Picture a single glutamate on a helix, holding out its negative charge. Around it lie a greasy leucine, a small glycine and a second glutamate, and together they make up the patch our antibody must cover. The protein is a DUF1127 domain-containing protein from Sulfitobacter marinus, and our binder is an antibody Fv. These are in silico predictions: a model proposes the structures, its interface score ranks them, and nothing here is measured at the bench.

Target sequence: MAYLNATTAPSLADRFNAVMSMIATRRKQARVYRATFNELSSLSNRELADLGMSRSQIRSIALETGRNAA

Starting antibody, heavy then light variable domain: VH: QVQLVQSGGGVVQPRRSLRLSCAASGFTFEFYYMHWVRQAPGKGLEWVAVISLDGERKYYADSVKGRFTVSRDNSKNTLYLQMNSLRAEDTSVYYCARLVLNIVDGRLTTLSFDTWGQGTLVTVSS VL: QPVLTQPPSASGSPGQRVTISCSGSSSNIDGVYINWYQQLPGTAPKLLIYSNNNRPSGVPDRFSGSKSGTSASLAISGLQSEDEAVYYCAANDGKRIIVVVFGGGTKLTVL

Predicted starting complex, target first:
């Protein structure tokens, strides 16, 4: 009969903290995405051109910005 | 992790050319403005060049305009600086840097350099 | 495009508070956001403050930024020997916001 090594397994508290940390990170990423998308979407075409971007790029840029909000 | 790793520096004679590279990892390179910033020995930071996401828009400091060309290869996650007609005053540490949007309280406020390469020394001497 | 002016040097003793100023040349920096960068000896610059008074993650709260219509300031409280560095203010260009302009830098000496 093989034993699992309990001293190397993460505790229940460790697993809970990891899940809570991941949820917090994903919520932050979602907030950053929404804030970035909403702000860039509110800019005029002239203002977007000054940033060197087109309106078609906003969603992709916002998703990337949110993803990098660690 | 977000990282910029530079290469291509060295000692070169005046009026010769040199190409610097900046390899990016840990982020989707094509969605970021990329810059070159230089620093002459004992001097301050001098912005040199910027290139847009798709490589179509480029701006240069007056001090390098017509001699330096910034470019990027988004398939290789790499930023380049081609430096032609080098002069002694081009002697500097060259940094690549990633420019990011800063949204504060739901508004775009500024763009800032959140990640810098390690720097590479270019020495132009006879 | 603004020309940003900083004093060339500043100094303080450990535990003291020091401020470094940044002012615009022609039209003030009113309505212009200021970023601050720290450059420790022999290293690449590091973003210290963005959008006048925001700290990125990992920057201690003893670093603070402020701006009033004619100038911006970086304040360092509880000064430590490792704060000895050159500090640069920076702004985005008014016409081409993706272009960045740096101040001349302030060398901070911890006595």
């Amino acid at each position: 009969m093989a034993y699992l090594n309990a001293t190397t397994a993460p505790s229940l508290a460790d697993r809970f903290n990891a899940v809570m940390s991941m949820i917090a990170t994903r919520r932050k990423q979602a907030r950053v995405y929404r804030a970035t998308f909403n702000e860039l979407s509110s800019l005029s075409n002239r203002e977007l051109a000054d940033l060197g971007m087109s309106r078609s790029q906003i969603r992709s840029i916002a998703l990337e910005t949110g993803r990098n909000a660690a | 992790q977000v990282q910029l790793v530079q290469s291509g520096g060295g000692v070169v004679q005046p009026r010769r050319s040199l190409r610097l590279s900046c390899a990016a990892s840990g982020f989707t390179f094509e969605f970021y403005y990329m810059h070159w910033v230089r620093q002459a020995p004992g001097k301050g930071l001098e912005w040199v060049a910027v290139i847009s996401l798709d490589g179509e828009r480029k701006y240069y400091a007056d001090s390098v305009k017509g001699r330096f060309t910034v470019s990027r290869d988004n398939s290789k996650n790499t930023l380049y600086l081609q430096m032609n007609s080098l002069r002694a005053e081009d002697t500097s540490v060259y940094y690549c840097a990633r420019l990011v949007l800063n949204i504060v309280d739901g508004r775009l406020t500024t763009l800032s350099f959140d990640t810098w390469g390690q720097g590479t020394l270019v020495t132009v001497s006879s | 495009q603004p020309v940003l002016t900083q004093p060339p040097s500043a100094s303080g003793s450990p535990g003291q508070r020091v401020t470094i100023s940044c002012s615009g040349s022609s039209s003030n920096i009113d309505g212009v956001y200021i970023n601050w960068y720290q450059q420790l000896p022999g290293t690449a610059p590091k973003l210290l403050i963005y959008s006048n008074n925001n700290r990125p993650s990992g920057v201690p709260d003893r670093f603070s930024g402020s701006k009033s219509g004619t100038s911006a300031s970086l304040a360092i409280s509880g000064l430590q020997s490792e704060d000895e560095a050159v500090y640069y203010c920076a702004a985005n260009d008014g016409k081409r916001i993706i272009v960045v302009v740096f101040g001349g830098g302030t060398k901070l000496t911890v006595l």

Residues are numbered sequentially along each chain. That first glutamate is target Glu64. In the starting model, three residues of CDR-H1 gather on it: HC Thr28, HC Phe31 and HC Tyr32. CDR-H2 covers the stretch from target Ala49 to Gly52 and reaches Ile61. CDR-H3 lies over target Ala35, Thr36, Glu39, Leu40 and Leu51, and two light-chain isoleucines, LC Ile97 and LC Ile98, also press on Leu51. This is our first working design.

## Design 1

We begin in CDR-H2 with HC Arg57→Asp. The arginine side chain hydrogen-bonds to the backbone of target Ala49 and lies against Gly52. What happens if we reverse its charge? The mutation is predicted to be very harmful, so the working design stands. The model finds no reliable placement for Asp57. Probably the shorter, acidic side chain can't replace arginine's long, basic one.

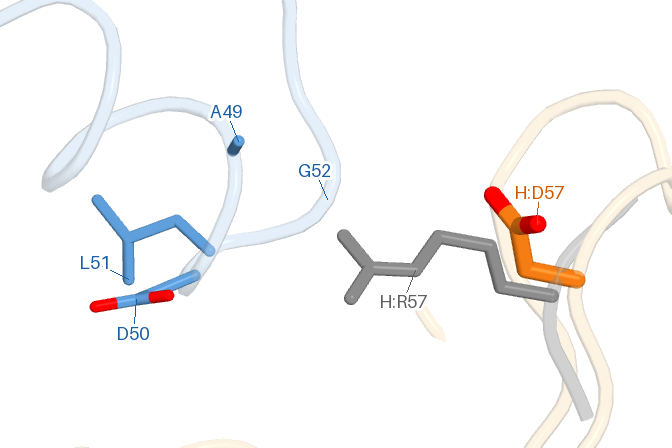
HC Arg57→Asp, with the old side chain in gray, the new one in orange and target Ala49, Asp50, Leu51 and Gly52 in blue; the variant is laid onto the earlier design's pose. In every panel, a dashed line is a polar contact in that particular model; only those that persist from model to model count as bonds in the text.

## Design 2

Next comes HC Gly26→Tyr/Tyr32→His/Gly106→Asn. Gly26 has no lasting contact, and Gly106 only grazes target Glu39. Tyr32 does more: it lies on Glu64 and hydrogen-bonds to both Glu64 and Asn68. Taken together, the mutations are predicted to be harmless, scoring about level, and the working design is kept. His32 still covers Glu64 and bonds to Asn68, but loses its hydrogen bond to Glu64. Asn106 now touches Ala35, while HC Ile103 and HC Leu108 give up some contacts. Histidine is also aromatic and polar, which may be why it can do much of tyrosine's work.

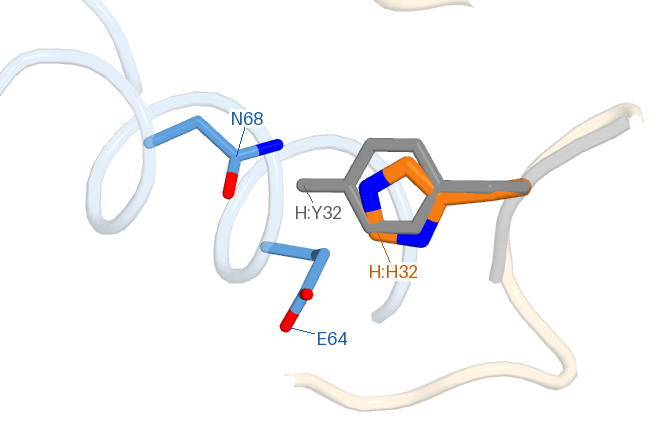
HC Tyr32→His beside target Glu64 and Asn68.

## Design 3

Staying in CDR-H1, we try HC Phe31→Tyr/Tyr32→Phe, along with Gly106→Ser in CDR-H3. Phe31 packs against target Ser60 and Glu64, Tyr32 holds Glu64 and Asn68, and Gly106 grazes Glu39. By the score this design is inferior, and we don't carry it forward. None of the three new residues is placed with confidence. One plausible cost is at position 32, where phenylalanine has no hydroxyl for hydrogen bonding, but the trial can't separate the mutations.

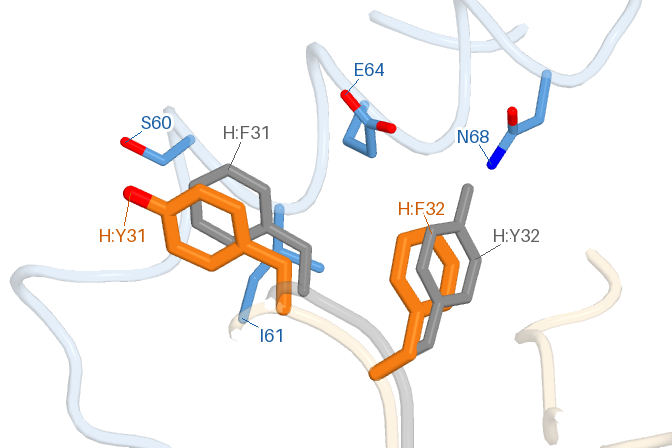
HC Phe31→Tyr and Tyr32→Phe near target Ser60, Ile61, Glu64 and Asn68.

## Design 4

Now HC Thr28→Asp/Gly106→Asn/Leu111→Met. Thr28 hydrogen-bonds to target Glu64 through both its backbone and its side chain. Gly106 grazes Glu39, and Leu111 packs on Leu51. The combination is predicted to bind more weakly, so the working design remains. The whole pose shifts. Asn106 gains a hydrogen bond to Ser60, but Asp28 and Met111 hold nothing steadily, and HC Leu101 and HC Ile103 lose contacts too. An acid at position 28 would face the acid of Glu64, so repulsion is a reasonable suspect, though not a proven one.

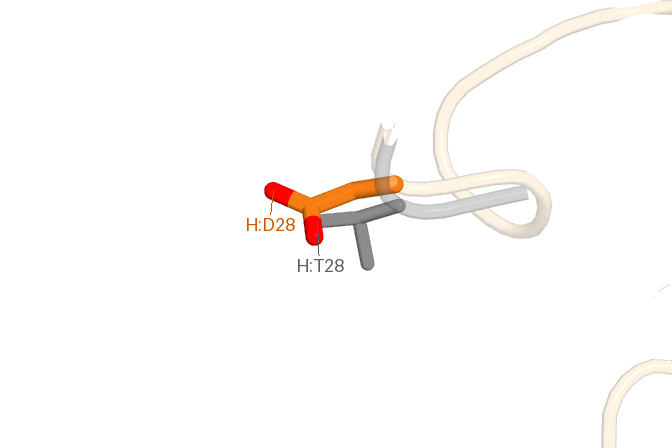
HC Thr28→Asp, with the old binder laid onto the new pose; no target residue is close enough to be drawn.

## Design 5

CDR-H3 takes all three changes here: HC Arg98→His/Leu101→Arg/Leu111→Thr. Arg98 makes slight contact with target Asn68, Leu101 packs on Leu40, and Leu111 packs on Leu51. This design is far inferior by the score and is set aside. The model doesn't commit to a position for any new residue. Two greasy contacts have been replaced by a charged side chain and a polar one, which likely suits these leucines poorly.

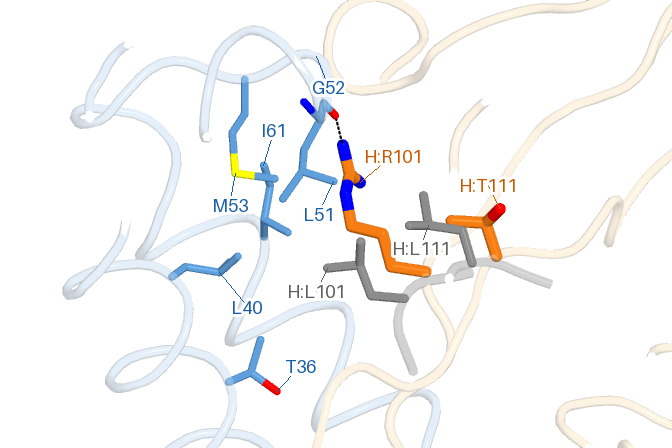
HC Leu101→Arg and Leu111→Thr near target Thr36, Leu40, Leu51, Gly52, Met53 and Ile61.

## Design 6

This time both chains change: HC Tyr32→Phe/Leu108→Ile and LC Ile98→Glu. Tyr32 serves Glu64 and Asn68. Leu108 packs on target Glu39 and Leu51, and its backbone hydrogen-bonds to Glu39. LC Ile98, in CDR-L3, packs on Leu51. The set is predicted to be strongly harmful, and the working design stays. Again the new contacts can't be read with any trust. A charged glutamate against greasy Leu51 is the most obvious mismatch, but the other two mutations may contribute.

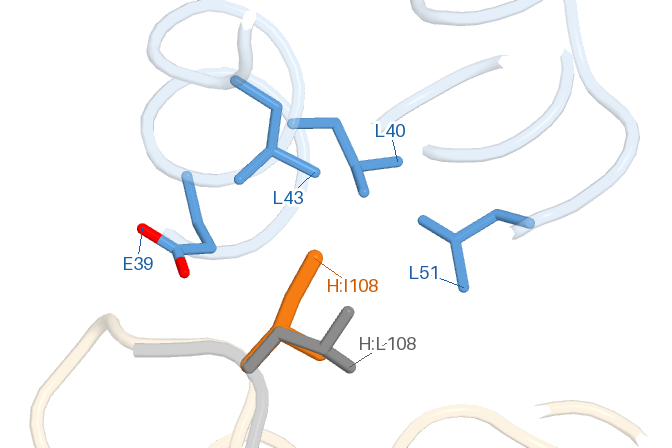
HC Leu108→Ile near target Glu39, Leu40, Leu43 and Leu51, with the variant laid onto the earlier design's pose.

## Design 7

All the new side chains are nonpolar in HC Leu53→Val/Leu108→Val and LC Ile98→Trp. Leu53, in CDR-H2, packs on target Ile61. Leu108 covers Glu39 and Leu51, and LC Ile98 covers Leu51. Does keeping the grease keep the binding? The model expects much weaker binding, and we return to the working design. No dependable contacts emerge for the replacements. Lost polarity can't be the explanation here. Changed size might be, with tryptophan the largest step, but the trial doesn't say which mutation matters.

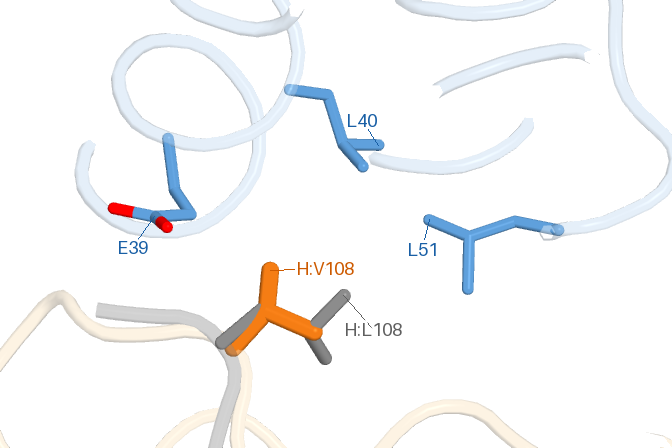
HC Leu108→Val near target Glu39, Leu40 and Leu51.

## Design 8

A single mutation gives a cleaner question: HC Leu111→Lys. The leucine packs on target Leu51. With lysine there, the design is predicted to bind more weakly, and it goes no further. The model leaves Lys111 without a trustworthy position. A positive charge probably gains little from a leucine, and here no other mutation shares the blame.

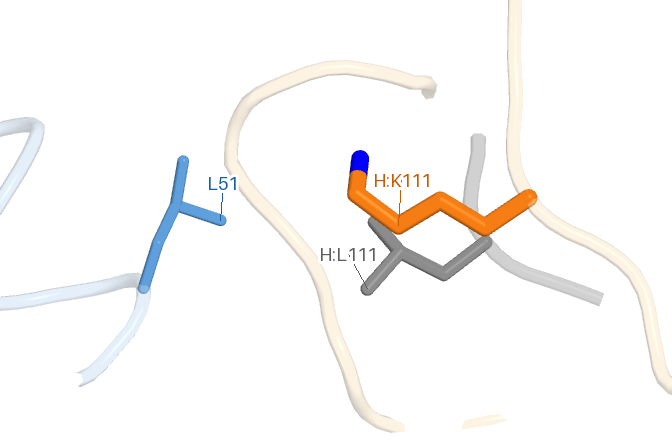
HC Leu111→Lys beside target Leu51.

## Design 9

On paper, a positive charge near Glu64 sounds attractive. We test HC Thr28→Arg/Arg107→Tyr/Leu108→Ser. Thr28 has its two hydrogen bonds to Glu64, Arg107 grazes target Glu39, and Leu108 packs on Glu39 and Leu51. The outcome is much inferior by the score, and the working design holds its place. The interface isn't resolved well enough to show whether Arg28 ever meets Glu64. Small, polar Ser108 does give up leucine's greasy surface, which may be part of the cost.

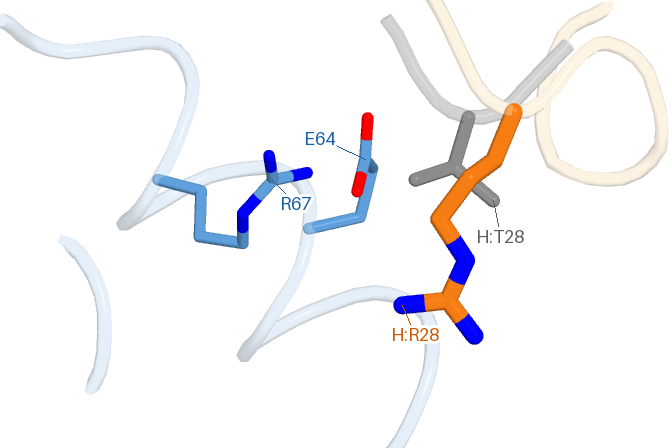
HC Thr28→Arg near target Glu64 and Arg67.

## Design 10

HC Leu53→Val now appears alone. The leucine packs on target Ile61, and valine is slightly smaller. This mutation is predicted to be helpful, and it becomes our working design. Val53 itself only brushes Gly52, Gln57 and Ile61. The gains are next door: HC Phe31 now reaches Ile61, and HC Ser52 packs on Gly52. Perhaps the smaller side chain lets its neighbors settle closer. It also tells us that Leu53→Val needn't have been the problem in design 7.

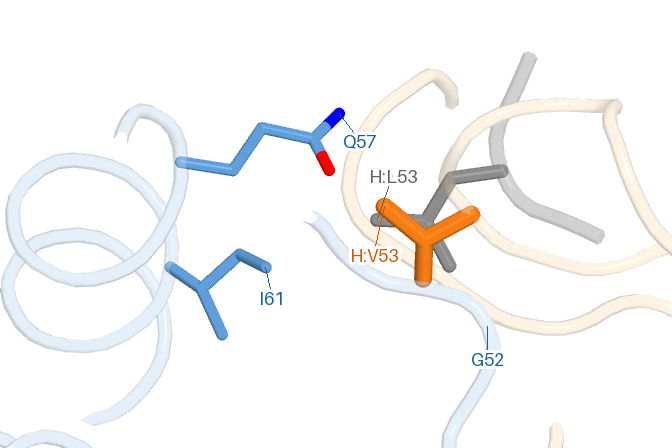
HC Leu53→Val near target Gly52, Gln57 and Ile61.

## Design 11

From this new base we make HC Tyr33→Asn/Ser52→Asn/Arg98→Gly. Tyr33 packs on target Leu51 and its side chain hydrogen-bonds to that residue's backbone. Ser52 packs on Gly52, and Arg98 grazes Asn68. The trio is predicted to be severely harmful, so we keep the working design. No clear picture of the new contacts survives. Asn33 offers less nonpolar surface to Leu51, a likely loss, though three mutations share the result.

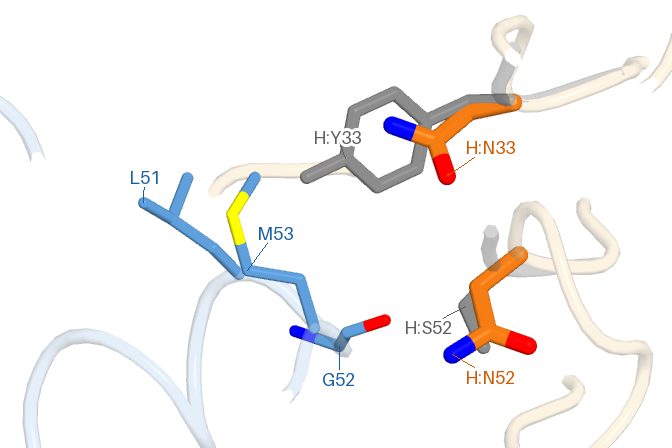
HC Tyr33→Asn and Ser52→Asn near target Leu51, Gly52 and Met53, with the variant laid onto the earlier design's pose.

## Design 12

Position 33 returns in HC Thr28→Asn/Tyr33→Val/Leu111→Met. Thr28 holds Glu64, Tyr33 both bonds to and packs on Leu51, and Leu111 packs on Leu51. The design is superior by the score and becomes the working design. Asn28 keeps both hydrogen bonds to Glu64, as a neutral polar residue plausibly can. Val33 packs on Gly52, and Met111 just touches Leu51 and Met53. Nearby, HC Val53 forms a backbone-to-backbone hydrogen bond with Gly52 and packs on Met53, while HC Arg98 bonds to Asn68. There are losses too, including Tyr32's bond to Asn68 and Arg57's bond to Ala49. Which mutation helps most remains open.

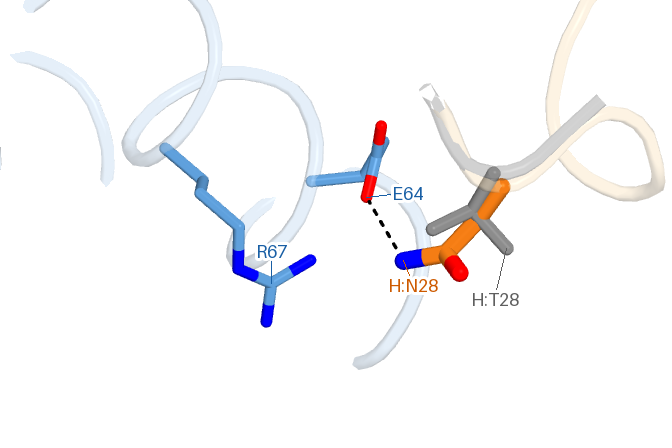
HC Thr28→Asn near target Glu64 and Arg67.

## Design 13

Next, HC Asn28→Asp/Val53→Phe/Leu108→Phe. Asn28 bonds to Glu64, Val53 has its backbone bond to Gly52 and its contact with Met53, and Leu108 holds Glu39. The prediction is for far weaker binding, and the working design is retained. Yet some contacts grow: Phe53 covers Gly52, Met53 and Ile61, and Phe108 adds Leu51. Against that, Val53's backbone bond is gone, and Asp28 sits close to Glu64 with the same negative charge. That repulsion is a likely cost, but not an isolated one.

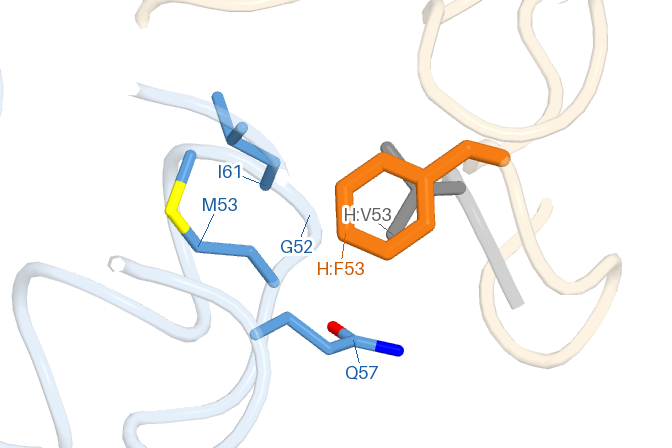
HC Val53→Phe near target Gly52, Met53, Gln57 and Ile61.

## Design 14

How particular is position 33? HC Val33→Leu replaces a valine that packs on target Gly52. The mutation is predicted to be harmless: the two designs score about the same, and we keep valine. Leu33 touches both Leu51 and Gly52, and HC Asp114 gains a hydrogen bond to Asn68, while HC Val53 loses Met53. Both side chains are nonpolar, so the site may simply accept either.

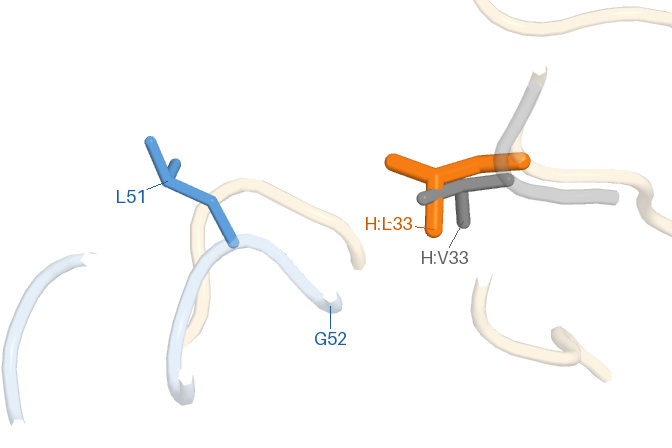
HC Val33→Leu beside target Leu51 and Gly52.

## Design 15

Finally for CDR-H3, HC Leu108→Tyr on its own. The leucine packs on target Glu39, and its backbone hydrogen-bonds there. Tyrosine is inferior by the score, and the working design is unchanged. Tyr108 nevertheless keeps that backbone bond, still packs on Glu39 and adds Leu51. The contacts don't explain the loss; tyrosine's bulk is only a possibility.

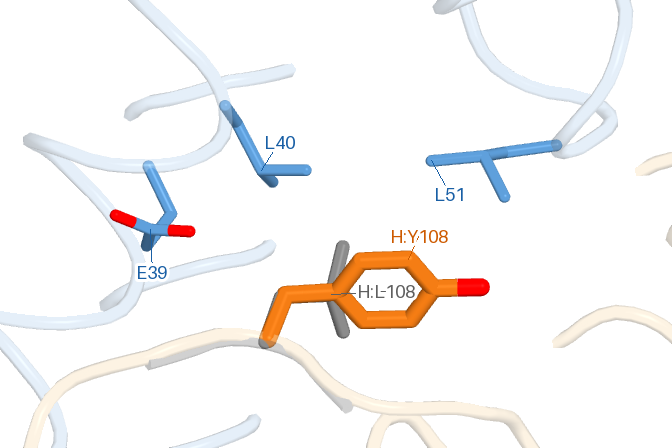
HC Leu108→Tyr near target Glu39, Leu40 and Leu51.

## Where we arrive

The best of the series is design 12, carrying HC Thr28→Asn, Tyr33→Val, Leu53→Val and Leu111→Met. It is far superior to the starting antibody by the score, with moderate confidence in its modelled interface.

Final antibody, heavy then light variable domain: VH: QVQLVQSGGGVVQPRRSLRLSCAASGFNFEFYVMHWVRQAPGKGLEWVAVISVDGERKYYADSVKGRFTVSRDNSKNTLYLQMNSLRAEDTSVYYCARLVLNIVDGRLTTMSFDTWGQGTLVTVSS VL: QPVLTQPPSASGSPGQRVTISCSGSSSNIDGVYINWYQQLPGTAPKLLIYSNNNRPSGVPDRFSGSKSGTSASLAISGLQSEDEAVYYCAANDGKRIIVVVFGGGTKLTVL

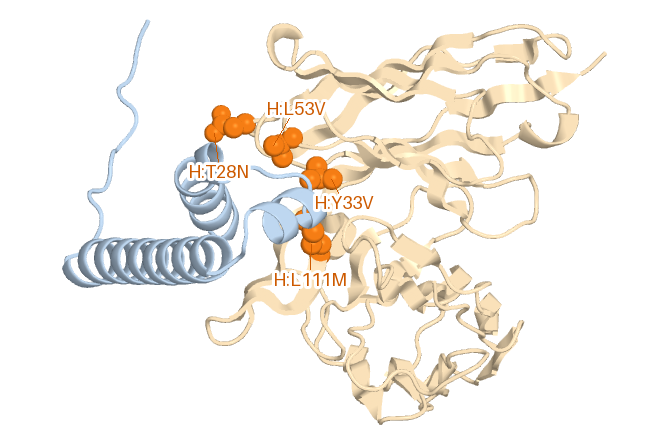
The whole final complex, with the target in pale blue, the binder in pale orange and the side chains that differ from the start as orange spheres.

## What this target wants

At target Glu64, the predictions favor a small, neutral, polar residue at HC 28: threonine or asparagine. Aspartate and arginine there appear only in losing combinations, so the warning against charge is tentative. HC 32 seems to want a polar aromatic, tyrosine or perhaps histidine.

Around target Leu51 and Gly52, grease is favored. HC 33 accepts valine or leucine, and HC 111 takes leucine or methionine but not lysine. LC 98 is best left as isoleucine, although its alternatives were never tested alone. At HC 53, valine is preferred to leucine, and phenylalanine fares badly in company.

HC Arg57 should not become aspartate, even though the best design does without its hydrogen bond to Ala49. Near target Glu39, keep HC Leu108: tyrosine fails alone, and every other substitute fails in combination. HC Arg107 is worth keeping too, since it forms a salt bridge with Glu39 in the final model.

And a last caution: more contact isn't always better. Designs 13 and 15 both gain packing at HC 108, and both are predicted to bind more weakly.